The target is an NYN domain-containing protein from Actinomycetes.

Target sequence: MNGKFTSLRSHRAIHLIDAENLVGGPVLSRLDVVRLRDAYSTSVPVGPMDHIVVATAHNSLLSVGAEWRGIRHEMRSGKDGADICLAEIVVYEHLAERFESIFIGSGDGGLAPFAAHLASQGASVTAVSRIGSLSPRMRLAASNIIYLDRPNVAAAMAS

Starting minibinder: SEEKLAHAYIKKAQAFHKRPKAKLADDFDSEEEEEKQREKYQKKVVEQMSSYRKDLIKALKKNKIPVSDELRDYFFGN

Folding the sequences together gives this model.
Amino acid sequence: MNGKFTSLRSHRAIHLIDAENLVGGPVLSRLDVVRLRDAYSTSVPVGPMDHIVVATAHNSLLSVGAEWRGIRHEMRSGKDGADICLAEIVVYEHLAERFESIFIGSGDGGLAPFAAHLASQGASVTAVSRIGSLSPRMRLAASNIIYLDRPNVAAAMAS
Amino acid sequence: SEEKLAHAYIKKAQAFHKRPKAKLADDFDSEEEEEKQREKYQKKVVEQMSSYRKDLIKALKKNKIPVSDELRDYFFGN
């Protein structure tokens, strides 16, 4: 195996965020978005070349647009809609070729098979979850775990 | 359409992996034991996803839907 071409994925990551999973409830108001954005960026290393995808229900469009700039917003309503949306991105968008690191902002076991698949393709996969909400399947599928700090209620209201 | 069949594949994979089966402990006697369970789980996932991949491709062929480059790359790495 002389001379192998290595595709450089650069030092960049993609973040696949199930907003309501990480909050533990609906994400409707601008304050909800600010709390999530701040908690996430405090706990997770987000690089300048990183891509952020945030999946929400449709009724969060204006709040996300107002408070979380420079991200890709995906809206999917219905039971498990965010999980399905994020899984479709894994299936269709060649993430392990394009990104060195993949962060999955969900503790739900429904993304575990896709996390394990990305890992089998050579990606570093980090699960990001609320404390106490990480499923055993996701813990075993991911290479690394990051737990979010709880948002400060006073800081959320100040936004 | 391919999107509909891929959606069904995703839902099947998610439903299977959410079911209680054998114990999947979240506390382990050692880091060695946790890593052993991680490897076992990941091997099982790859095998199951391969089975679901075959089902999806079969459904696409039955419906005369060509497999897209994106889906082929996801399953086969090309």

Every structure and every judgement of binding here is computed rather than measured.

## Design 1: positions 14, 17 and 19

With p.Gln14Arg + p.His17Tyr + p.Arg19Tyr, the modelled interface is essentially unchanged, so the starting design remains the baseline. Arg14 trades glutamine's hydrogen bonds to the target backbone for salt bridges with target Asp80, Asp83 and Asp108. Tyr17 shifts from target Pro113 to Gly109 and Gly110, while position 19 loses its backbone hydrogen bond to target Arg137. Other contacts along the binder's first helix also disappear, so gains and losses may cancel.

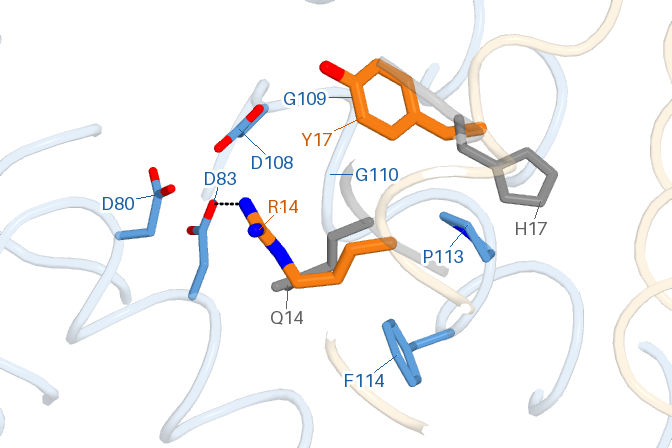
Close-up of p.Gln14Arg + p.His17Tyr (old side chains gray, new orange) near target Asp80, Asp83, Asp108 and Pro113 (blue). The close-ups each come from a single predicted structure, whose polar contacts are dashed; the text counts only contacts that most of the models share.

## Design 2: position 41

The p.Tyr41Val variant is expected to be a much weaker binder. Tyr41, on the binder's second helix, lies against target Arg137, Leu140 and Ala141. The variant cannot be placed reliably, plausibly because valine is too short to cover that surface.

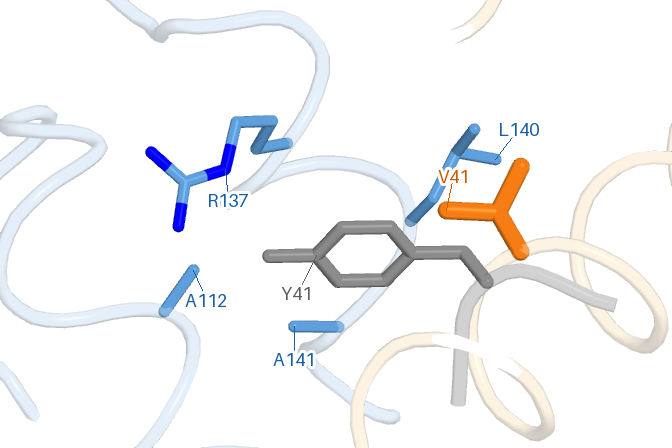
p.Tyr41Val beside target Arg137, Leu140 and Ala141.

## Design 3: position 17

With p.His17Phe, the modelled interface deteriorates. His17, in the loop after the first helix, touches target Pro113 and hydrogen-bonds through its backbone to target Arg137. The variant's docking is uncertain, but a wholly nonpolar ring may suit this partly charged site poorly.

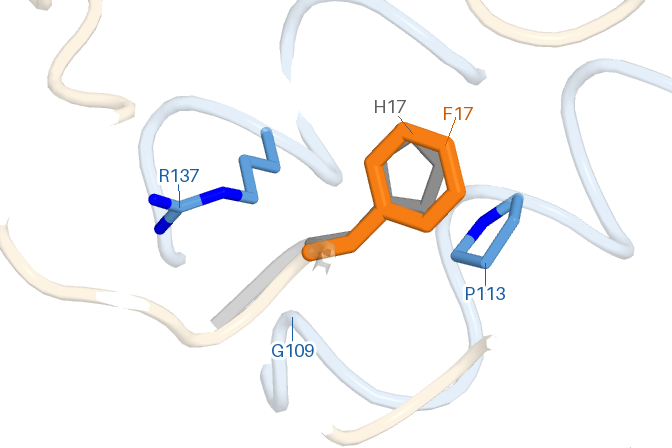
p.His17Phe beside target Gly109, Pro113 and Arg137.

## Design 4: positions 3, 18 and 38

Combining p.Glu3Asp + p.Lys18Leu + p.Arg38Met gives what is expected to be a much weaker binder. Binder Lys18 forms salt bridges with target Asp80, Asp83 and Asp108, and binder Arg38 hydrogen-bonds to the backbone of target Ala142. Neither replacement side chain can do this, although no dependable complex emerges to show which loss matters.

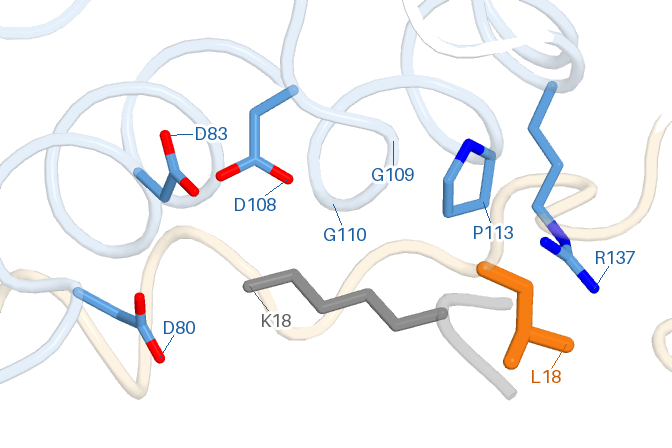
p.Lys18Leu, overlaid on the baseline pose, near target Asp80, Asp83 and Asp108.

## Design 5: positions 3 and 18

The modelled interface deteriorates with p.Glu3Pro + p.Lys18Leu. Binder Glu3 only grazes target Tyr92, so suspicion falls on removing the lysine's charge beside the target's aspartates. The binding mode is again unresolved, and proline could also disturb the first helix.

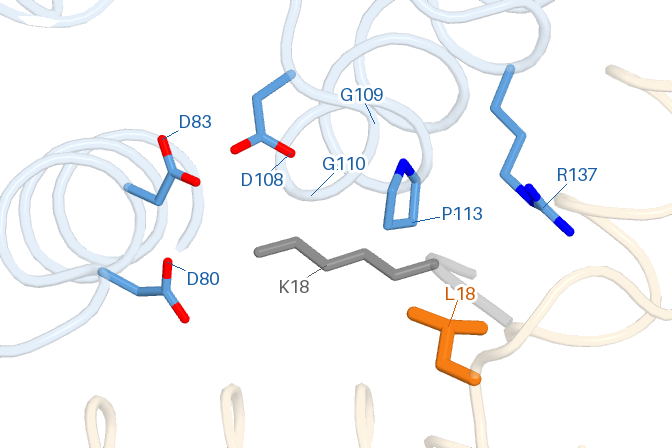
p.Lys18Leu, superimposed on the baseline pose, beside target Asp80, Asp83 and Asp108.

## Design 6: positions 17 and 69

With p.His17Glu + p.Asp69Ser, the modelled interface improves, and this becomes the baseline. Glu17 keeps the backbone hydrogen bond and the contact with target Pro113, and adds a salt bridge to target Arg137. Ser69 merely brushes target His94. The new charge pair is the likelier cause, though the mutations are not separated.

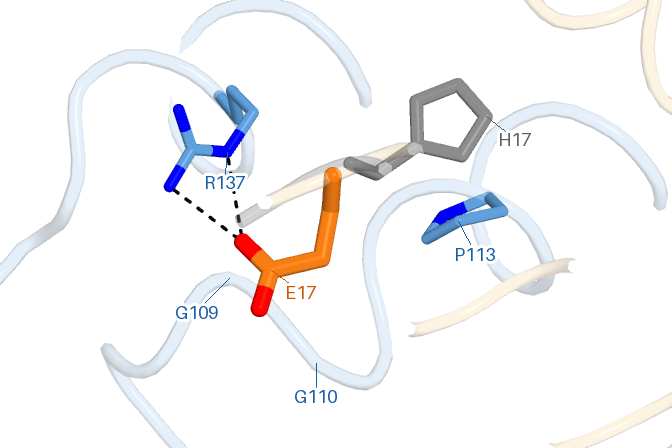
p.His17Glu with target Gly109, Pro113 and Arg137.

## Design 7: positions 24, 38 and 71

The p.Leu24Tyr + p.Arg38Leu + p.Leu71Lys variant is expected to bind far more weakly and has no trustworthy placement. In the baseline, binder Leu24 and Leu71 rest on target Pro136 and Tyr92, while Arg38 hydrogen-bonds to the backbone of target Arg139 and Ala142. Leucine cannot supply those bonds, but any of the mutations could contribute.

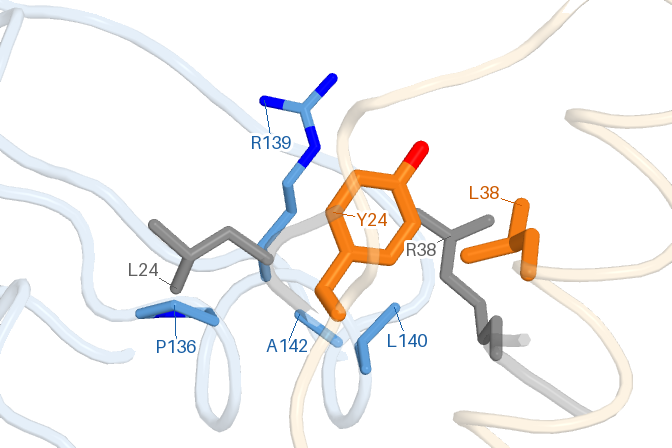
p.Arg38Leu + p.Leu24Tyr, overlaid on the baseline pose, near target Pro136, Arg139, Leu140 and Ala142.

## Design 8: positions 17, 71 and 73

Under p.Glu17Pro + p.Leu71Gln + p.Asp73Glu, the modelled interface deteriorates sharply, leaving the pose uncertain. Pro17 has neither the charge for a salt bridge to target Arg137 nor a backbone NH. Gln71 makes the partner of target Tyr92 polar, and Glu73 retains a negative charge at a position close to target Glu97.

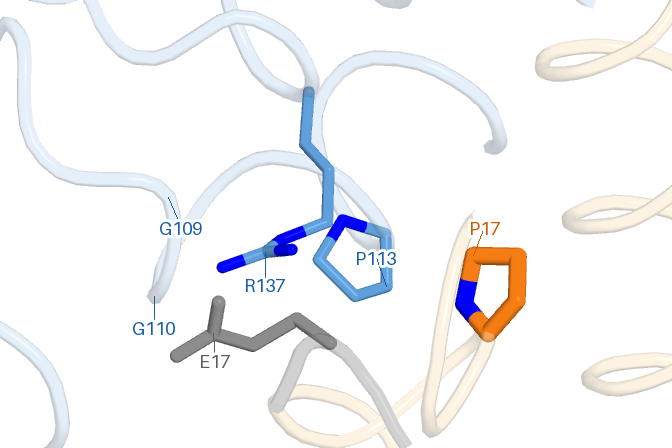
p.Glu17Pro, overlaid on the baseline pose, beside target Pro113 and Arg137.

## Design 9: position 74

On its own, p.Tyr74Phe is expected to give a weaker binder. The ring, on the binder's third helix, still meets target Val90, Val91 and His117, but a backbone hydrogen bond with target Gln121 disappears. The hydroxyl seems useful, though its role is unclear.

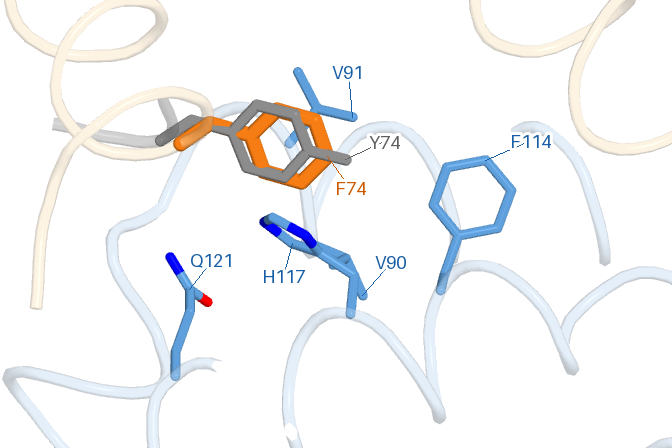
p.Tyr74Phe among target Val90, Val91, His117 and Gln121.

## Design 10: positions 2, 34 and 78

The modelled interface deteriorates greatly with p.Glu2Gln + p.Glu34Asp + p.Asn78Asp. Binder Glu2 hydrogen-bonds to target Tyr92, Glu34 pairs with target Arg139, and Asn78 has no consistent partner. These mutations look mild, and without a credible complex the cause stays open.

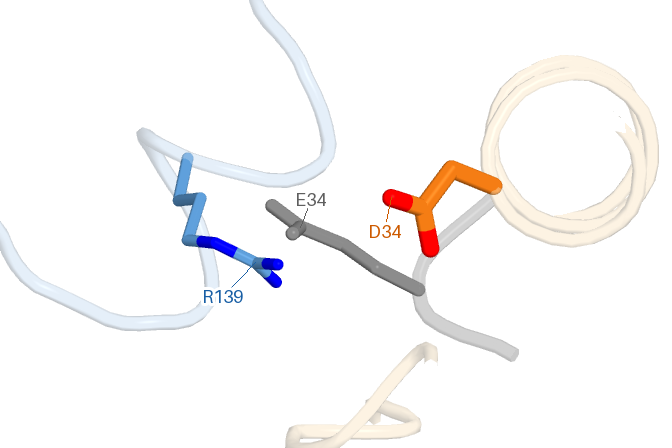
p.Glu34Asp beside target Arg139.

## Design 11: positions 37 and 73

The p.Gln37Glu + p.Asp73His variant is expected to be a stronger binder and takes over as the baseline. Asp73 hydrogen-bonded to target His94 but sat near the like-charged target Glu97. His73 lies against both and hydrogen-bonds to Glu97, apparently replacing repulsion with attraction. Binder position 37 hardly reaches target Leu140 either way, though its contribution cannot be excluded.

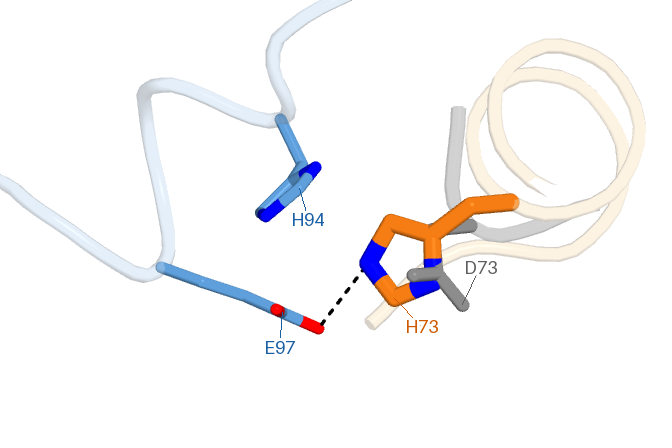
p.Asp73His with target His94 and Glu97.

## Design 12: positions 10, 13 and 68

With p.Ile10Val + p.Ala13Arg + p.Ser68Arg, the modelled interface deteriorates severely and no convincing pose remains. Binder Ile10 nestles among target Ala87, Glu88, Val91 and Phe114, and Ala13 also touches Phe114. Shrinking one and making the other bulky and charged could spoil this largely hydrophobic fit. Binder Ser68 was peripheral.

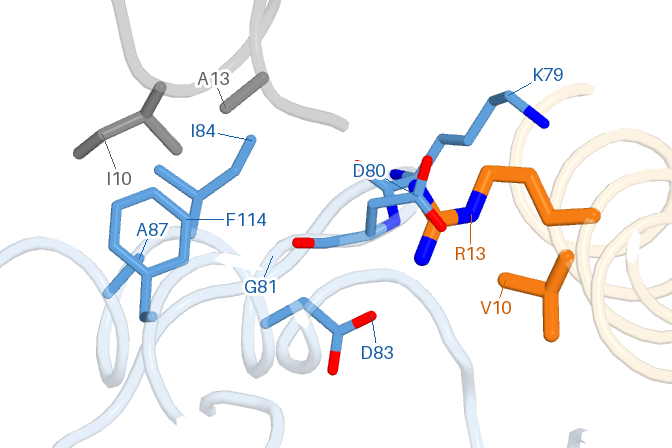
p.Ala13Arg + p.Ile10Val, overlaid on the baseline pose, near target Asp83, Ile84, Ala87 and Phe114.

## Design 13: positions 6 and 18

A much weaker binder is expected from p.Ala6Tyr + p.Lys18Gln. Tyr6 reaches beyond target Tyr92 to Glu88 and Val91, but binder His7 loses target Ile84 and binder Ile10 loses Val91. The large ring may displace the first helix. Lys18 has no persistent contact in this baseline, nor does Gln18, although losing the charge could still matter.

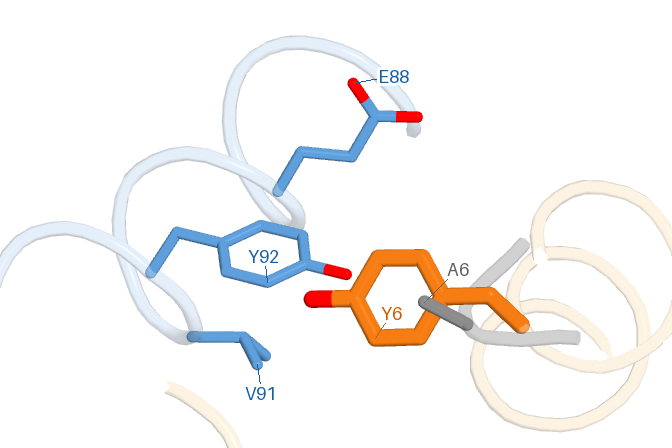
p.Ala6Tyr against target Glu88, Val91 and Tyr92.

## Design 14: position 14

With p.Gln14Met alone, the modelled interface improves, giving a new baseline. Gln14 was by now touching only target Gly110. Met14 also lies against target Asp83 and Ile84, and its backbone hydrogen-bonds to target Arg137. A flexible nonpolar chain seems to fill this space better.

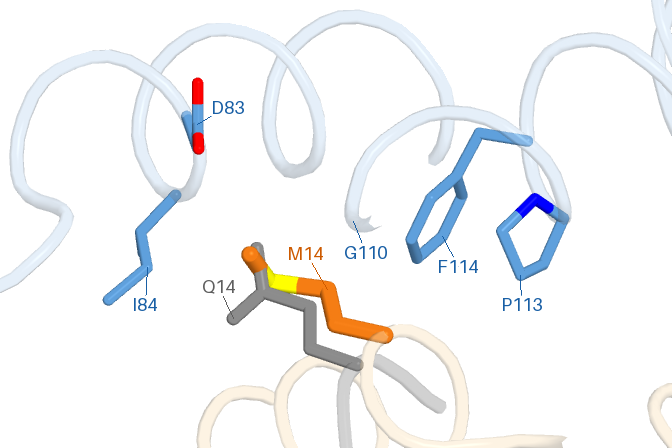
p.Gln14Met with target Asp83, Ile84 and Gly110.

## Design 15: position 74

Tried on the Met14 baseline, p.Tyr74Phe is again expected to weaken binding. Phe74 keeps target Val91 and His117 and even adds Val90, so the contacts do not explain the preference for tyrosine.

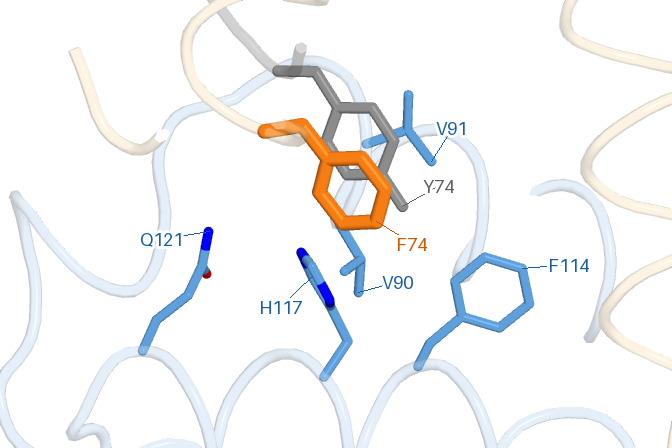
p.Tyr74Phe beside target Val90, Val91 and His117.

## Design 16: positions 26, 53 and 74

The modelled interface deteriorates markedly with p.Asp26Leu + p.Arg53Lys + p.Tyr74Phe. Binder position 26 stays without a stable partner, position 53 still skims target His117, and Phe74 keeps the tyrosine's contacts. Phe74 is unfavorable by itself, but nothing in the contacts accounts for the larger drop.

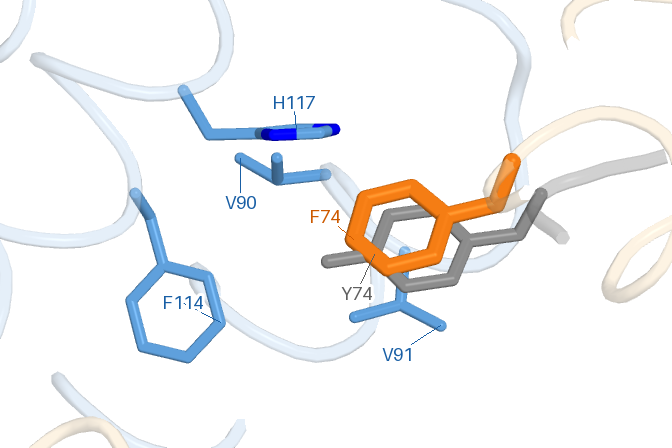
p.Tyr74Phe near target Val91, Phe114 and His117.

## Design 17: positions 10, 38 and 74

Together, p.Ile10Val + p.Arg38Asn + p.Tyr74Met are expected to make a far weaker binder. Val10 loses target Ala87, Glu88 and Val91, retaining only Phe114. Asn38 still touches target Leu140 but no longer bonds to the Ala142 backbone, and Met74 gives up close packing with target Val91 and His117. Each mutation erodes a contact, so the cost may be shared.

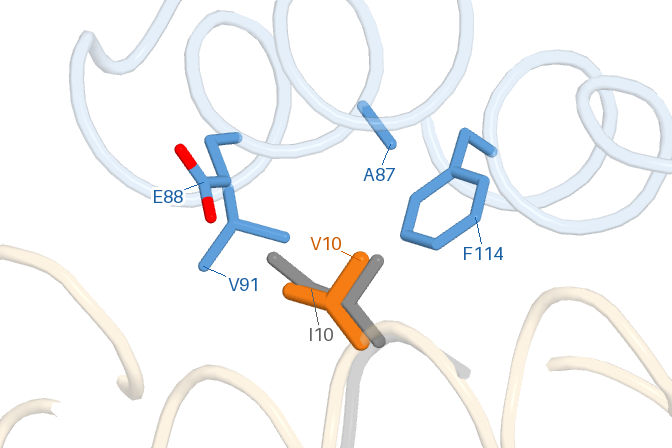
p.Ile10Val facing target Ala87, Glu88, Val91 and Phe114.

## Design 18: positions 6, 34 and 45

With p.Ala6Leu + p.Glu34Leu + p.Val45Ala, the modelled interface improves, and all three enter the baseline. Where Ala6 scarcely reached target Tyr92, Leu6 sits against both it and Val91. Binder Ile10 leaves Val91, as in design 13, but here gains target Ile84. Leu34 swaps a salt bridge for packing against target Arg139, and Ala45 largely withdraws from target Pro113 and Ala116. Leu6 is a plausible source of the gain, but is not tested alone.

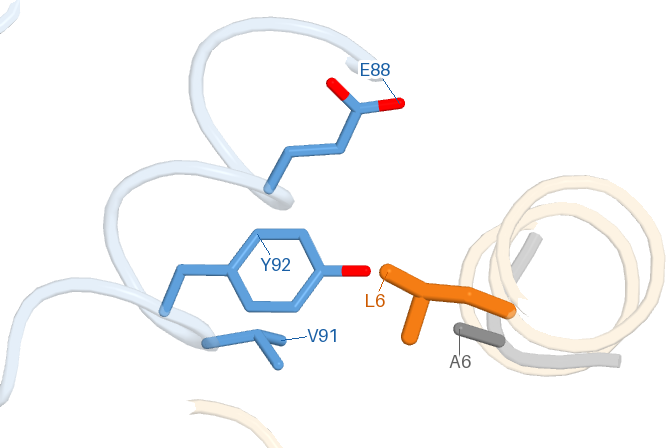
p.Ala6Leu against target Glu88, Val91 and Tyr92.

## Design 19: positions 20, 36 and 74

The modelled interface deteriorates steeply with p.Pro20Val + p.Lys36Arg + p.Tyr74Phe. Val20 loses most of proline's contact with target Arg137, and binder Met14 and Phe16 lose their backbone hydrogen bonds to it, although Glu17 re-engages it. Position 36 has no regular partner, and Phe74 stays on target Val91 and His117. A rearranged binder loop may compound the cost of Phe74.

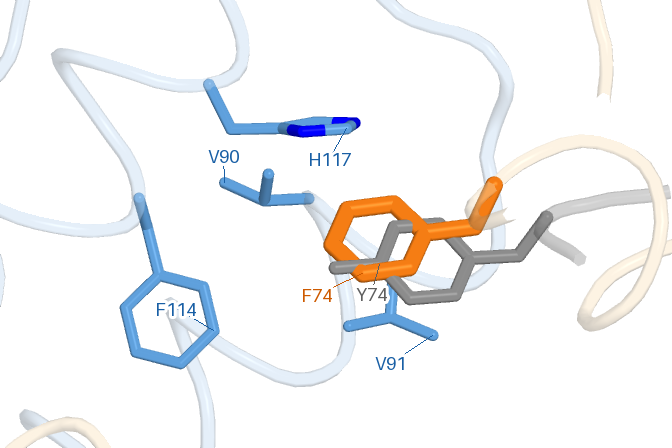
p.Tyr74Phe with target Val90, Val91 and His117.

## What this target wants

Design 18 is the best overall and is expected to be a much stronger binder than the start. It carries p.Ala6Leu + p.Gln14Met + p.His17Glu + p.Glu34Leu + p.Gln37Glu + p.Val45Ala + p.Asp69Ser + p.Asp73His.

Final sequence: SEEKLLHAYIKKAMAFEKRPKAKLADDFDSEEELEKEREKYQKKAVEQMSSYRKDLIKALKKNKIPVSSELRHYFFGN

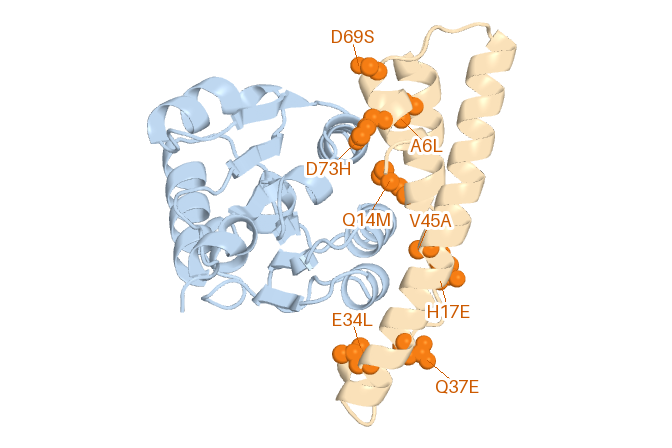
The final complex, with the target pale blue, the binder pale orange and side chains that differ from the start as orange spheres.

The predictions favor nonpolar side chains along the binder's first helix: Leu6, Ile10, Ala13 and Met14, covering target Ile84, Ala87, Val91, Tyr92 and Phe114. On the second helix, they favor Tyr41 over target Leu140 and Ala141, and Arg38 reaching the nearby target backbone. On the third, they favor Tyr74 against target Val91 and His117, and a hydrogen-bond donor such as His73, rather than an acid, facing target Glu97.

The binder's loop should stay close to target Arg137, as Phe16 and Pro20 do. Glutamate is the best-supported choice at 17, although its salt bridge is absent from the final model, and the salt bridge from position 34 appears dispensable.

The clearest mutations to avoid, each predicted to be harmful alone, are valine at 41 and phenylalanine at 17 or 74. Shortening Ile10, placing tyrosine at 6 and replacing Lys18 or Arg38 also look unfavorable, but only in designs carrying other mutations.